Client: The target is a DUF4262 domain-containing protein from Jiangellaceae.

Target sequence: MALGTCTPLQRQQWQDQEDAWLRDTVRRHGWAVQYAAGAPPFAYTVGLWSLGHPELLVYGLDLQASAWVLNQFGDKIRDGERFGPGRPLRLTGWSHRLQLFPFHDGDDPPVLGSAQRYYDRDAGDPVPALQLFWDDAGGRFPWDDGYDLPGGLQPAPRPHTPG

Starting nanobody sequence: EVQLVESGGGLVQPGRSLTLSCAASGFTSSSDPMTWYRQAPGKQRELVAFILGSFTYYADSVKGRFTISRDNAKNSIYLQMNSLRPEDTALYYCAAWSGKRLVTGRTPDYWGQGTQVTVSS

Predicted starting complex, target first:
């Protein structure tokens, strides 16, 4: 669709088609993976909340890596595993460790926009979500000294330490 | 300002039960993630239980014995600890991430002062 030529009706029709595809994908496969190119790129699941687990979000990976990681978690969650904050973990076949933390989607528009629409959530009622963080080649996460990747690749706000 | 106040700690015999409570003031969202941590002498602080909406998650060492729950009307979370063992002896902390942050921080934003649980025969 050419830039600046889209009518409000055309934009709504496009979103309706995307949402219909997403609902069909979730119905057939259990969840969908949404990917957003950008700086940084990110991806998230839609459908895991219907399985009793928060949605998962990851930044800084390309489409193929994002989909692989999220689908590995999706498969495990479908098999009854649960994942939450705690010690770093590994996926068989991937060199990076992963660590989960709660993600509060307070943006407008939401980061997990497709999940918000899928669950019919109002802007002040974010879908439950956890962000996956992955370590660099030296085993360091964004909050570790010596982290060797760009600081904005995995948005991780500084911890607030109570006084 | 958010404040978290734990209660319900004490001395109990192995195999017995204890319920910890955490009363929160200054926020009321059921979507705010909350957790219990514990720290035993000489050890690092470890996650015990996590609640986010209706989702619950437990450390392997307590799974099946401990249950986290939330009462939104009382703005409180609880930790039901059954079949207590001496290795559960620790200072137990309630903690929360603020619902006002745009992205989650690695460490909870708010912490209670802790309540001591001692399991001894």
């Amino acid at each position: 669709m050419a830039l600046g030529t889209c009518t409000p009706l055309q934009r709504q029709q496009w979103q309706d088609q995307e949402d219909a595809w997403l609902r069909d994908t979730v119905r057939r496969h259990g969840w969908a993976v949404q990917y957003a190119a950008g700086a940084p790129p990110f991806a998230y699941t839609v459908g895991l909340w219907s399985l009793g687990h928060p949605e998962l979000l990851v930044y800084g990976l390309d489409l193929q890596a994002s989909a692989w990681v999220l689908n590995q978690f999706g498969d495990k969650i479908r098999d009854g595993e649960r994942f939450g904050p705690g010690r770093p973990l590994r996926l068989t076949g991937w060199s990076h460790r992963l660590q989960l933390f709660p993600f509060h989607d307070g943006d407008d528009p939401p980061v997990l926009g497709s999940a918000q629409r899928y669950y019919d959530r109002d802007a002040g009622d974010p879908v439950p979500a956890l962000q996956l963080f992955w370590d660099d080649a030296g085993g360091r996460f964004p909050w570790d000294d010596g982290y060797d990747l760009p600081g904005g690749l995995q948005p991780a706000p500084r911890p607030h330490t109570p006084g | 300002e958010v404040q978290l106040v734990e209660s319900g700690g004490g001395l109990v015999q192995p195999g017995r039960s204890l319920t910890l409570s955490c009363a929160a003031s200054g926020f009321t969202s059921s979507s705010d993630p909350m957790t219990w941590y514990r720290q035993a002498p000489g050890k690092q602080r470890e996650l015990v239980a996590f609640i986010l909406g209706s989702f619950t998650y437990y450390a392997d060492s307590v799974k099946g014995r401990f249950t986290i729950s939330r009462d939104n009307a009382k703005n409180s979370i609880y930790l039901q600890m059954n079949s207590l063992r001496p290795e559960d002896t620790a200072l137990y902390y309630c903690a929360a991430w603020s619902g006002k942050r745009l992205v989650t921080g690695r460490t909870p934003d708010y912490w209670g002062q802790g309540t001591q649980v001692t399991v001894s025969s």

Consultant: Every structure here is modeled, and every effect on binding is a prediction rather than a measurement.

Client: Numbering sequentially along each chain, what does Phe55Trp in the binder's CDR2 do?

Consultant: It underperforms the starting sequence in silico by a wide margin. Phe55 rests against target His53, Pro54 and Arg82, and with tryptophan there is no reliable binding pose. The larger double ring may not fit between these target loops.

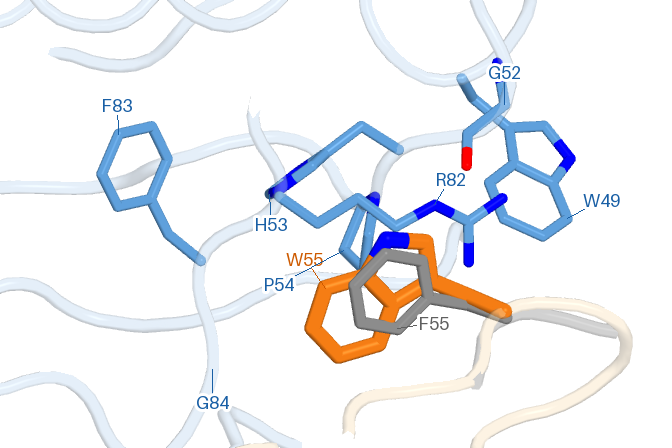
Phe55Trp overlaid on the parent pose, with the old side chain gray, the new one orange and target residues, including His53, Pro54 and Arg82, blue. Throughout, dashed lines are the polar contacts of just the one model drawn; only those that persist from model to model count as bonds in the text.

Client: What about Thr56Asp, next door?

Consultant: That variant comes out about level. Position 56 keeps its backbone hydrogen bond to target Arg82, and aspartate adds a salt bridge to the same residue. The cost of stripping water from the charges may offset their attraction. The parent sequence, meaning the best so far, stays unchanged.

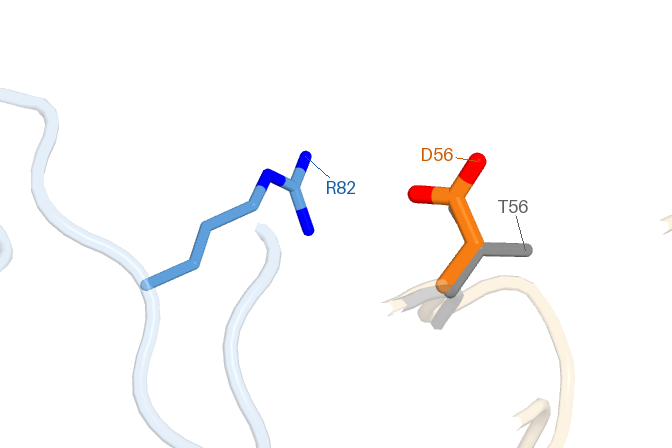
Thr56Asp beside target Arg82.

Client: How does Phe50Tyr/Thr104Val fare?

Consultant: It underperforms severely in silico. In the parent sequence, CDR2's Phe50 sits against target Pro85, Pro102 and Leu130, while CDR3's Thr104 hydrogen-bonds to the backbone of target Pro102 and His104. The variant cannot be placed with confidence. Adding a hydroxyl at a nonpolar patch could hurt, as could removing one that makes hydrogen bonds, and the pair doesn't separate these effects.

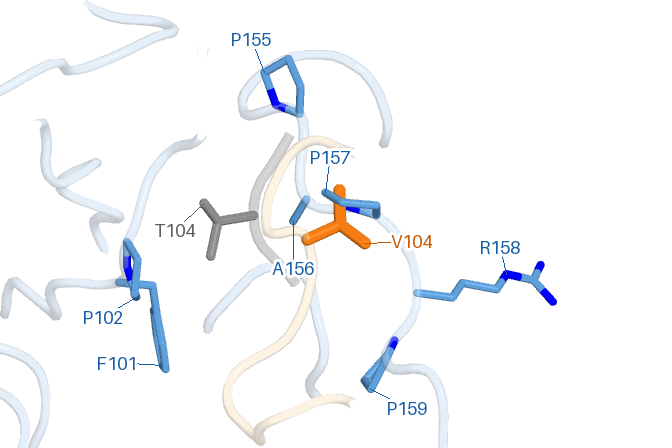
Thr104Val overlaid on the parent pose, near target Phe101, Pro102 and Pro157.

Client: And Leu52Thr/Gly105Tyr?

Consultant: This pair falls far behind the parent sequence. Leu52 in CDR2 lies against target Pro54 and Pro128, and Gly105 in CDR3 just grazes target Phe101 and Pro157. No dependable pose emerges after the swaps. Threonine may cover the prolines poorly, or tyrosine may crowd a spot suited to glycine.

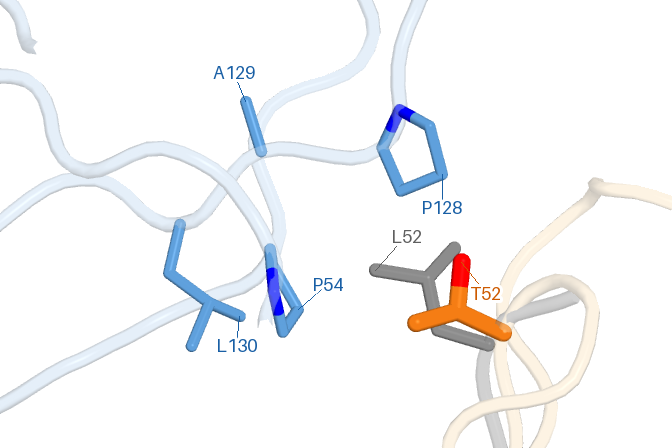
Leu52Thr with target Pro54, Pro128, Ala129 and Leu130.

Client: What happens with Tyr57Asn in CDR2?

Consultant: In silico, it underperforms. Tyr57 stretches along target Arg82, Phe83, Gly84 and Pro85, whereas asparagine reaches only Phe83 and Gly84, and the binder shifts. A broad ring seems to cover this loop better than a short polar amide.

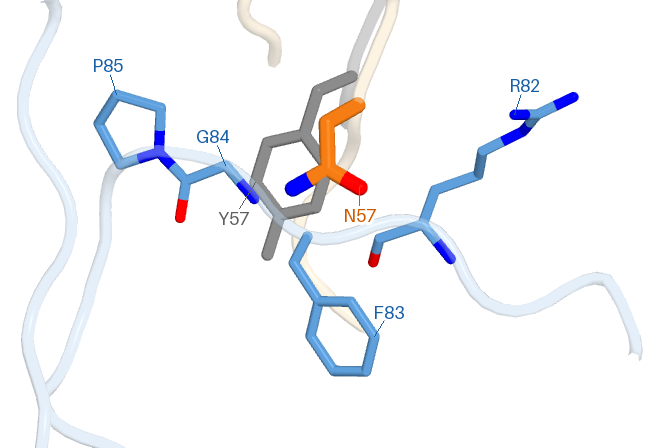
Tyr57Asn alongside target Arg82, Phe83, Gly84 and Pro85.

Client: Does Asp109Leu in CDR3 change anything?

Consultant: The result is essentially a tie, so the swap is not kept. Asp109 only brushes target His160, and leucine finds no lasting contact. There is apparently little to lose here, and no nonpolar surface within easy reach.

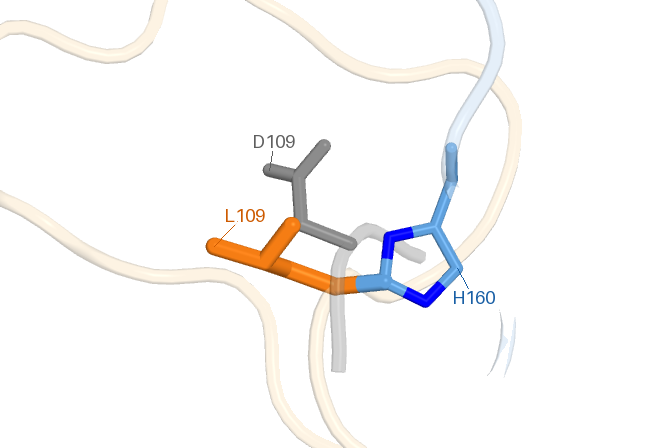
Asp109Leu near target His160.

Client: How about Arg106Phe, in the same loop?

Consultant: It performs on a par with the parent sequence, so Arg106 stays. Arginine leans on target Phe101 and Trp143. Phenylalanine keeps both and also reaches target Phe133, Ala156 and Pro157. Either flat group can suit aromatic neighbors, but the contacts don't explain why the wider coverage brings no gain.

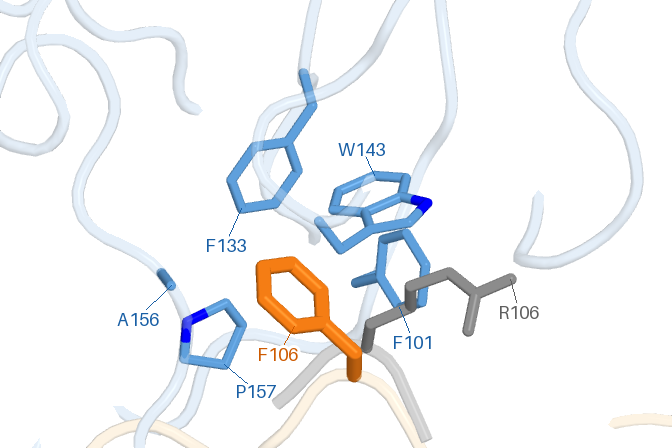
Arg106Phe among target Phe101, Phe133, Trp143, Ala156 and Pro157.

Client: What does Phe50Asn do?

Consultant: It underperforms heavily in silico. The binder gives up the ring that meets target Pro85, Pro102 and Leu130, and no convincing pose remains. A small polar side chain is probably a poor partner for that hydrophobic patch.

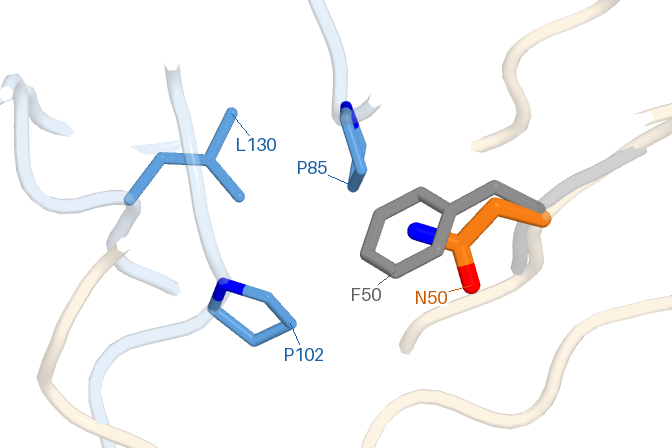
Phe50Asn overlaid on the parent pose, with target Pro85, Pro102 and Leu130.

Client: And Arg101Leu/Leu102Arg in CDR3?

Consultant: There is no appreciable change, and neither swap carries forward. Binder position 101 skims target His104 with either side chain. Leu102 has only glancing contact with target Phe103, His104 and Asp107, while arginine there settles against Asp107 and forms a salt bridge. As at binder position 56, an added charge pair comes without an overall advantage.

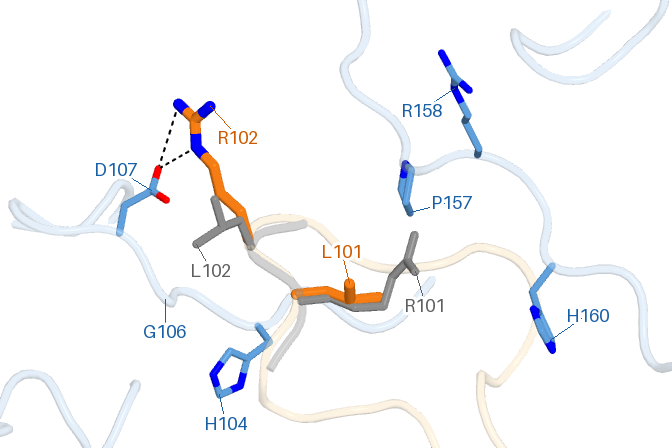
Arg101Leu/Leu102Arg near target His104, Gly106 and Asp107.

Client: What is the prediction for Phe55Val?

Consultant: The variant greatly underperforms in silico. It has no trustworthy pose, and valine is probably too short to span target His53, Pro54 and Arg82 as phenylalanine does. Since tryptophan also fares badly, this site appears to need a particular size and shape, beyond simple hydrophobicity.

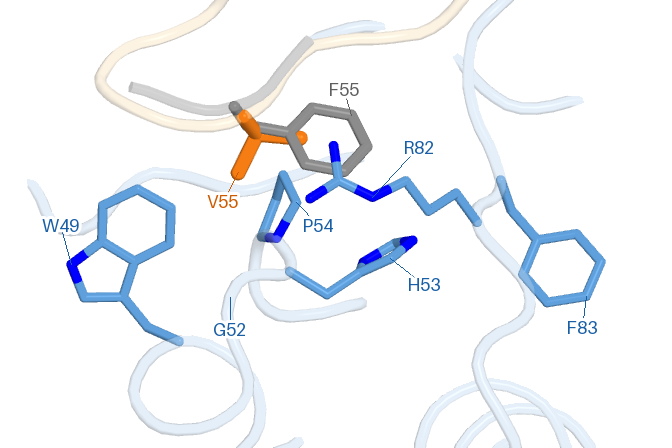
Phe55Val overlaid on the parent pose, near target His53, Pro54 and Arg82.

Client: How does Phe50Leu compare?

Consultant: It lands far below the parent sequence. Leucine is nonpolar, like target Pro85, Pro102 and Leu130, yet the model cannot settle on a complex. Taken with the asparagine result, this suggests that the patch needs the reach and flat face of phenylalanine.

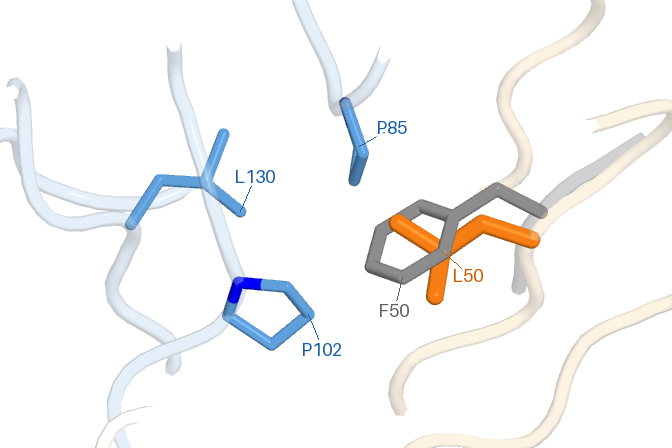
Phe50Leu with target Pro85, Pro102 and Leu130.

Client: What about Gly99Phe in CDR3?

Consultant: This variant outperforms in silico and becomes the parent sequence. Glycine hardly reaches target His104, while phenylalanine lies against it. Elsewhere, binder Phe55 gains contact with target Trp49, binder Val103 forms a backbone-to-backbone hydrogen bond with target His104, and binder Thr104 hydrogen-bonds to target Gln131. The ring plausibly fills empty space and helps seat the rest of CDR3.

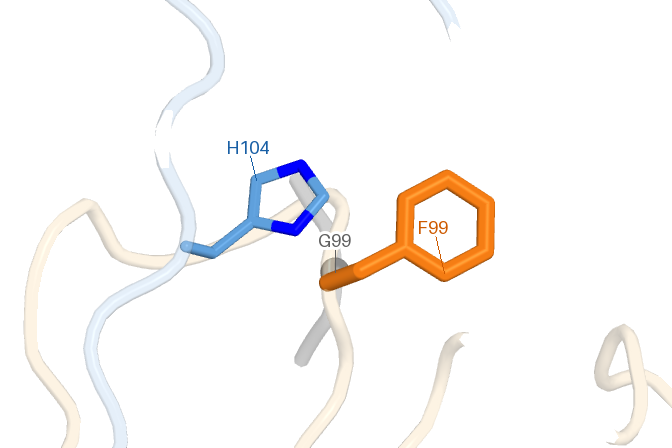
Gly99Phe beside target His104.

Client: On that background, what does Trp97Glu/Thr104Met do?

Consultant: It underperforms the new parent sequence in silico. Trp97 in CDR3 covers target Pro102, which glutamate scarcely meets. Thr104 now nestles among target Phe101, Gln131, Phe133 and Pro157, while methionine only grazes target Pro159 and His160. The binder shifts, losing its contact with target Trp49 and its backbone hydrogen bonds to target Pro102 and His104. Either the lost ring or the lost small polar side chain could be responsible.

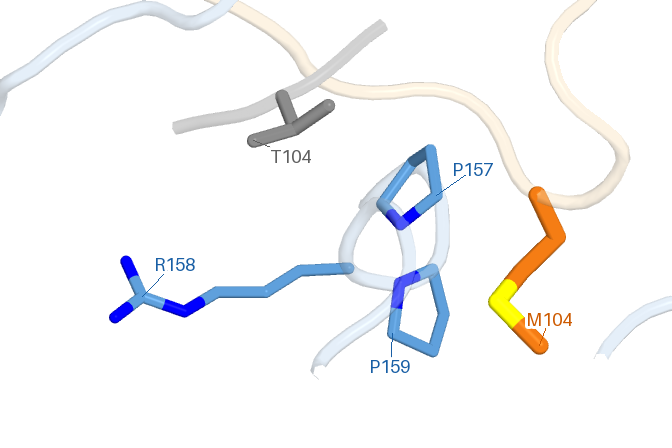
Thr104Met with the parent binder overlaid on the variant's pose, near target Pro157, Arg158 and Pro159.

Client: And Tyr57Leu/Trp97Val?

Consultant: In silico it underperforms drastically. The swaps remove the rings lying on the target's Arg82 to Pro85 loop and on its Pro102, leaving no credible pose. Aromatic faces often stack well on proline, and smaller branched side chains may not replace them, though the loss can't be assigned to either swap alone.

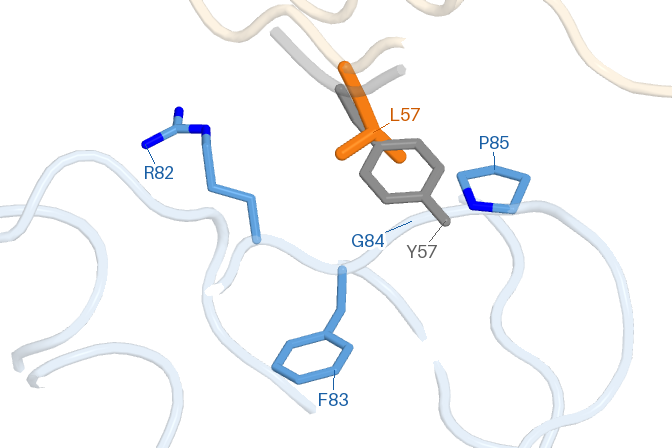
Tyr57Leu alongside target Arg82, Phe83, Gly84 and Pro85.

Client: What comes of Arg101Gly/Val103Ser in CDR3?

Consultant: The pair outperforms the parent sequence in silico, and both swaps carry forward. Binder position 101 has no stable target contact before or after. Serine, like valine, touches target Phe103 and shares a backbone hydrogen bond with target His104. Binder Asp109 gains a hydrogen bond to target His160, while binder Thr104 loses its packing against target Gln131. These small changes don't clearly explain the gain.

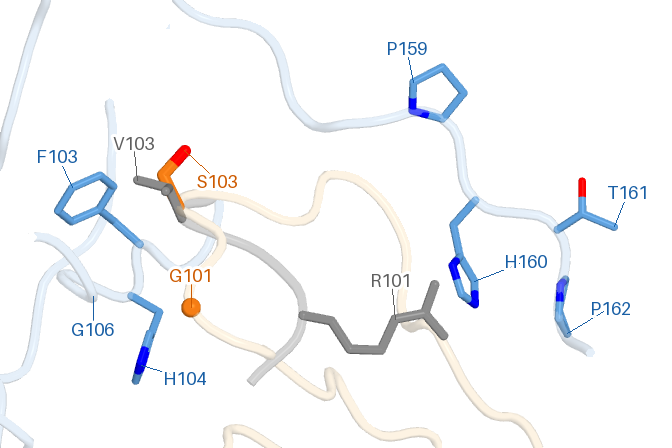
Arg101Gly/Val103Ser near target Phe103, His104 and His160.

Client: How does Ser54Asp/Gly101Arg do?

Consultant: It outperforms in silico and replaces the parent sequence. Ser54 in CDR2 brushes target Trp49, whereas aspartate has no persistent contact. The restored Arg101 lightly meets target His104, Gly106 and Asp107, and neighboring binder Leu102 now presses against target Phe103, Asp105 and Asp107. Binder Phe55 loses its contact with target Trp49, and binder Asp109 its hydrogen bonds to target His160. Arginine may draw CDR3 toward the acidic target loop, but neither swap is tested alone.

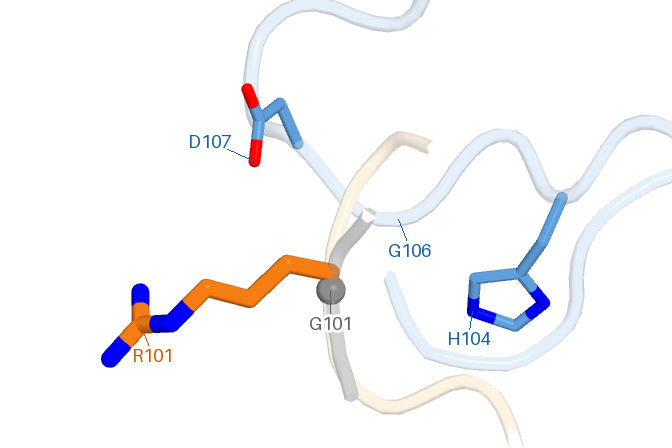
Gly101Arg near target His104, Gly106 and Asp107.

Client: Which variant ranks highest overall?

Consultant: That one, which far outperforms the starting sequence in silico. Its net swaps are Ser54Asp/Gly99Phe/Val103Ser.

Final sequence: EVQLVESGGGLVQPGRSLTLSCAASGFTSSSDPMTWYRQAPGKQRELVAFILGDFTYYADSVKGRFTISRDNAKNSIYLQMNSLRPEDTALYYCAAWSFKRLSTGRTPDYWGQGTQVTVSS

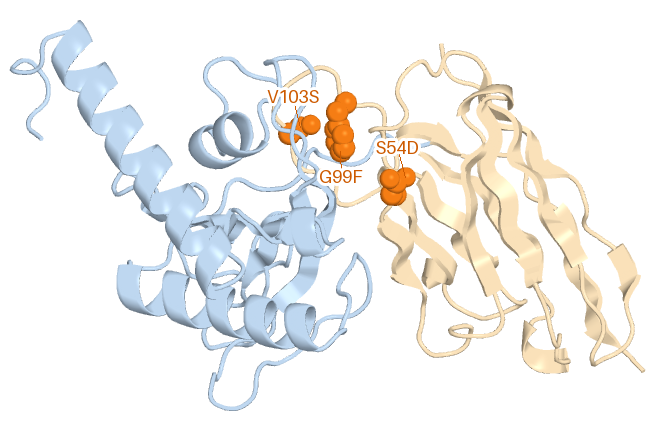
The whole final complex, with the target pale blue, the binder pale orange and the side chains of Ser54Asp/Gly99Phe/Val103Ser as orange spheres.

Client: So what does this target want from a binder?

Consultant: The predictions favor well-fitted aromatic and nonpolar side chains over the target's prolines. Single swaps give the clearest support for binder Phe50 on target Pro85, Pro102 and Leu130, binder Phe55 on target His53, Pro54 and Arg82, and binder Tyr57 along the target's Arg82 to Pro85 loop. The binder's Pro33, Leu47, Leu52 and Trp97 complete that surface.

In CDR3, they favor a ring at position 99, which in the final model meets target Pro102, His104 and Arg158. Small residues follow the nonpolar Leu102 and supply hydrogen bonds: Ser103 to target His104 and Arg158, Thr104 to target Gln131 and Arg158, and Gly105 to target Pro102. Their individual importance is less certain, because they change only in paired swaps. Binder positions 56, 106 and 109 each tolerate a swap in the starting sequence, although Asp109 forms a salt bridge with target Arg158 in the final complex.

The predictions argue against shrinking the CDR2 aromatics, enlarging Phe55 or, more tentatively, replacing Trp97 or Thr104. They also caution against assuming that an extra salt bridge or broader contact makes a better design.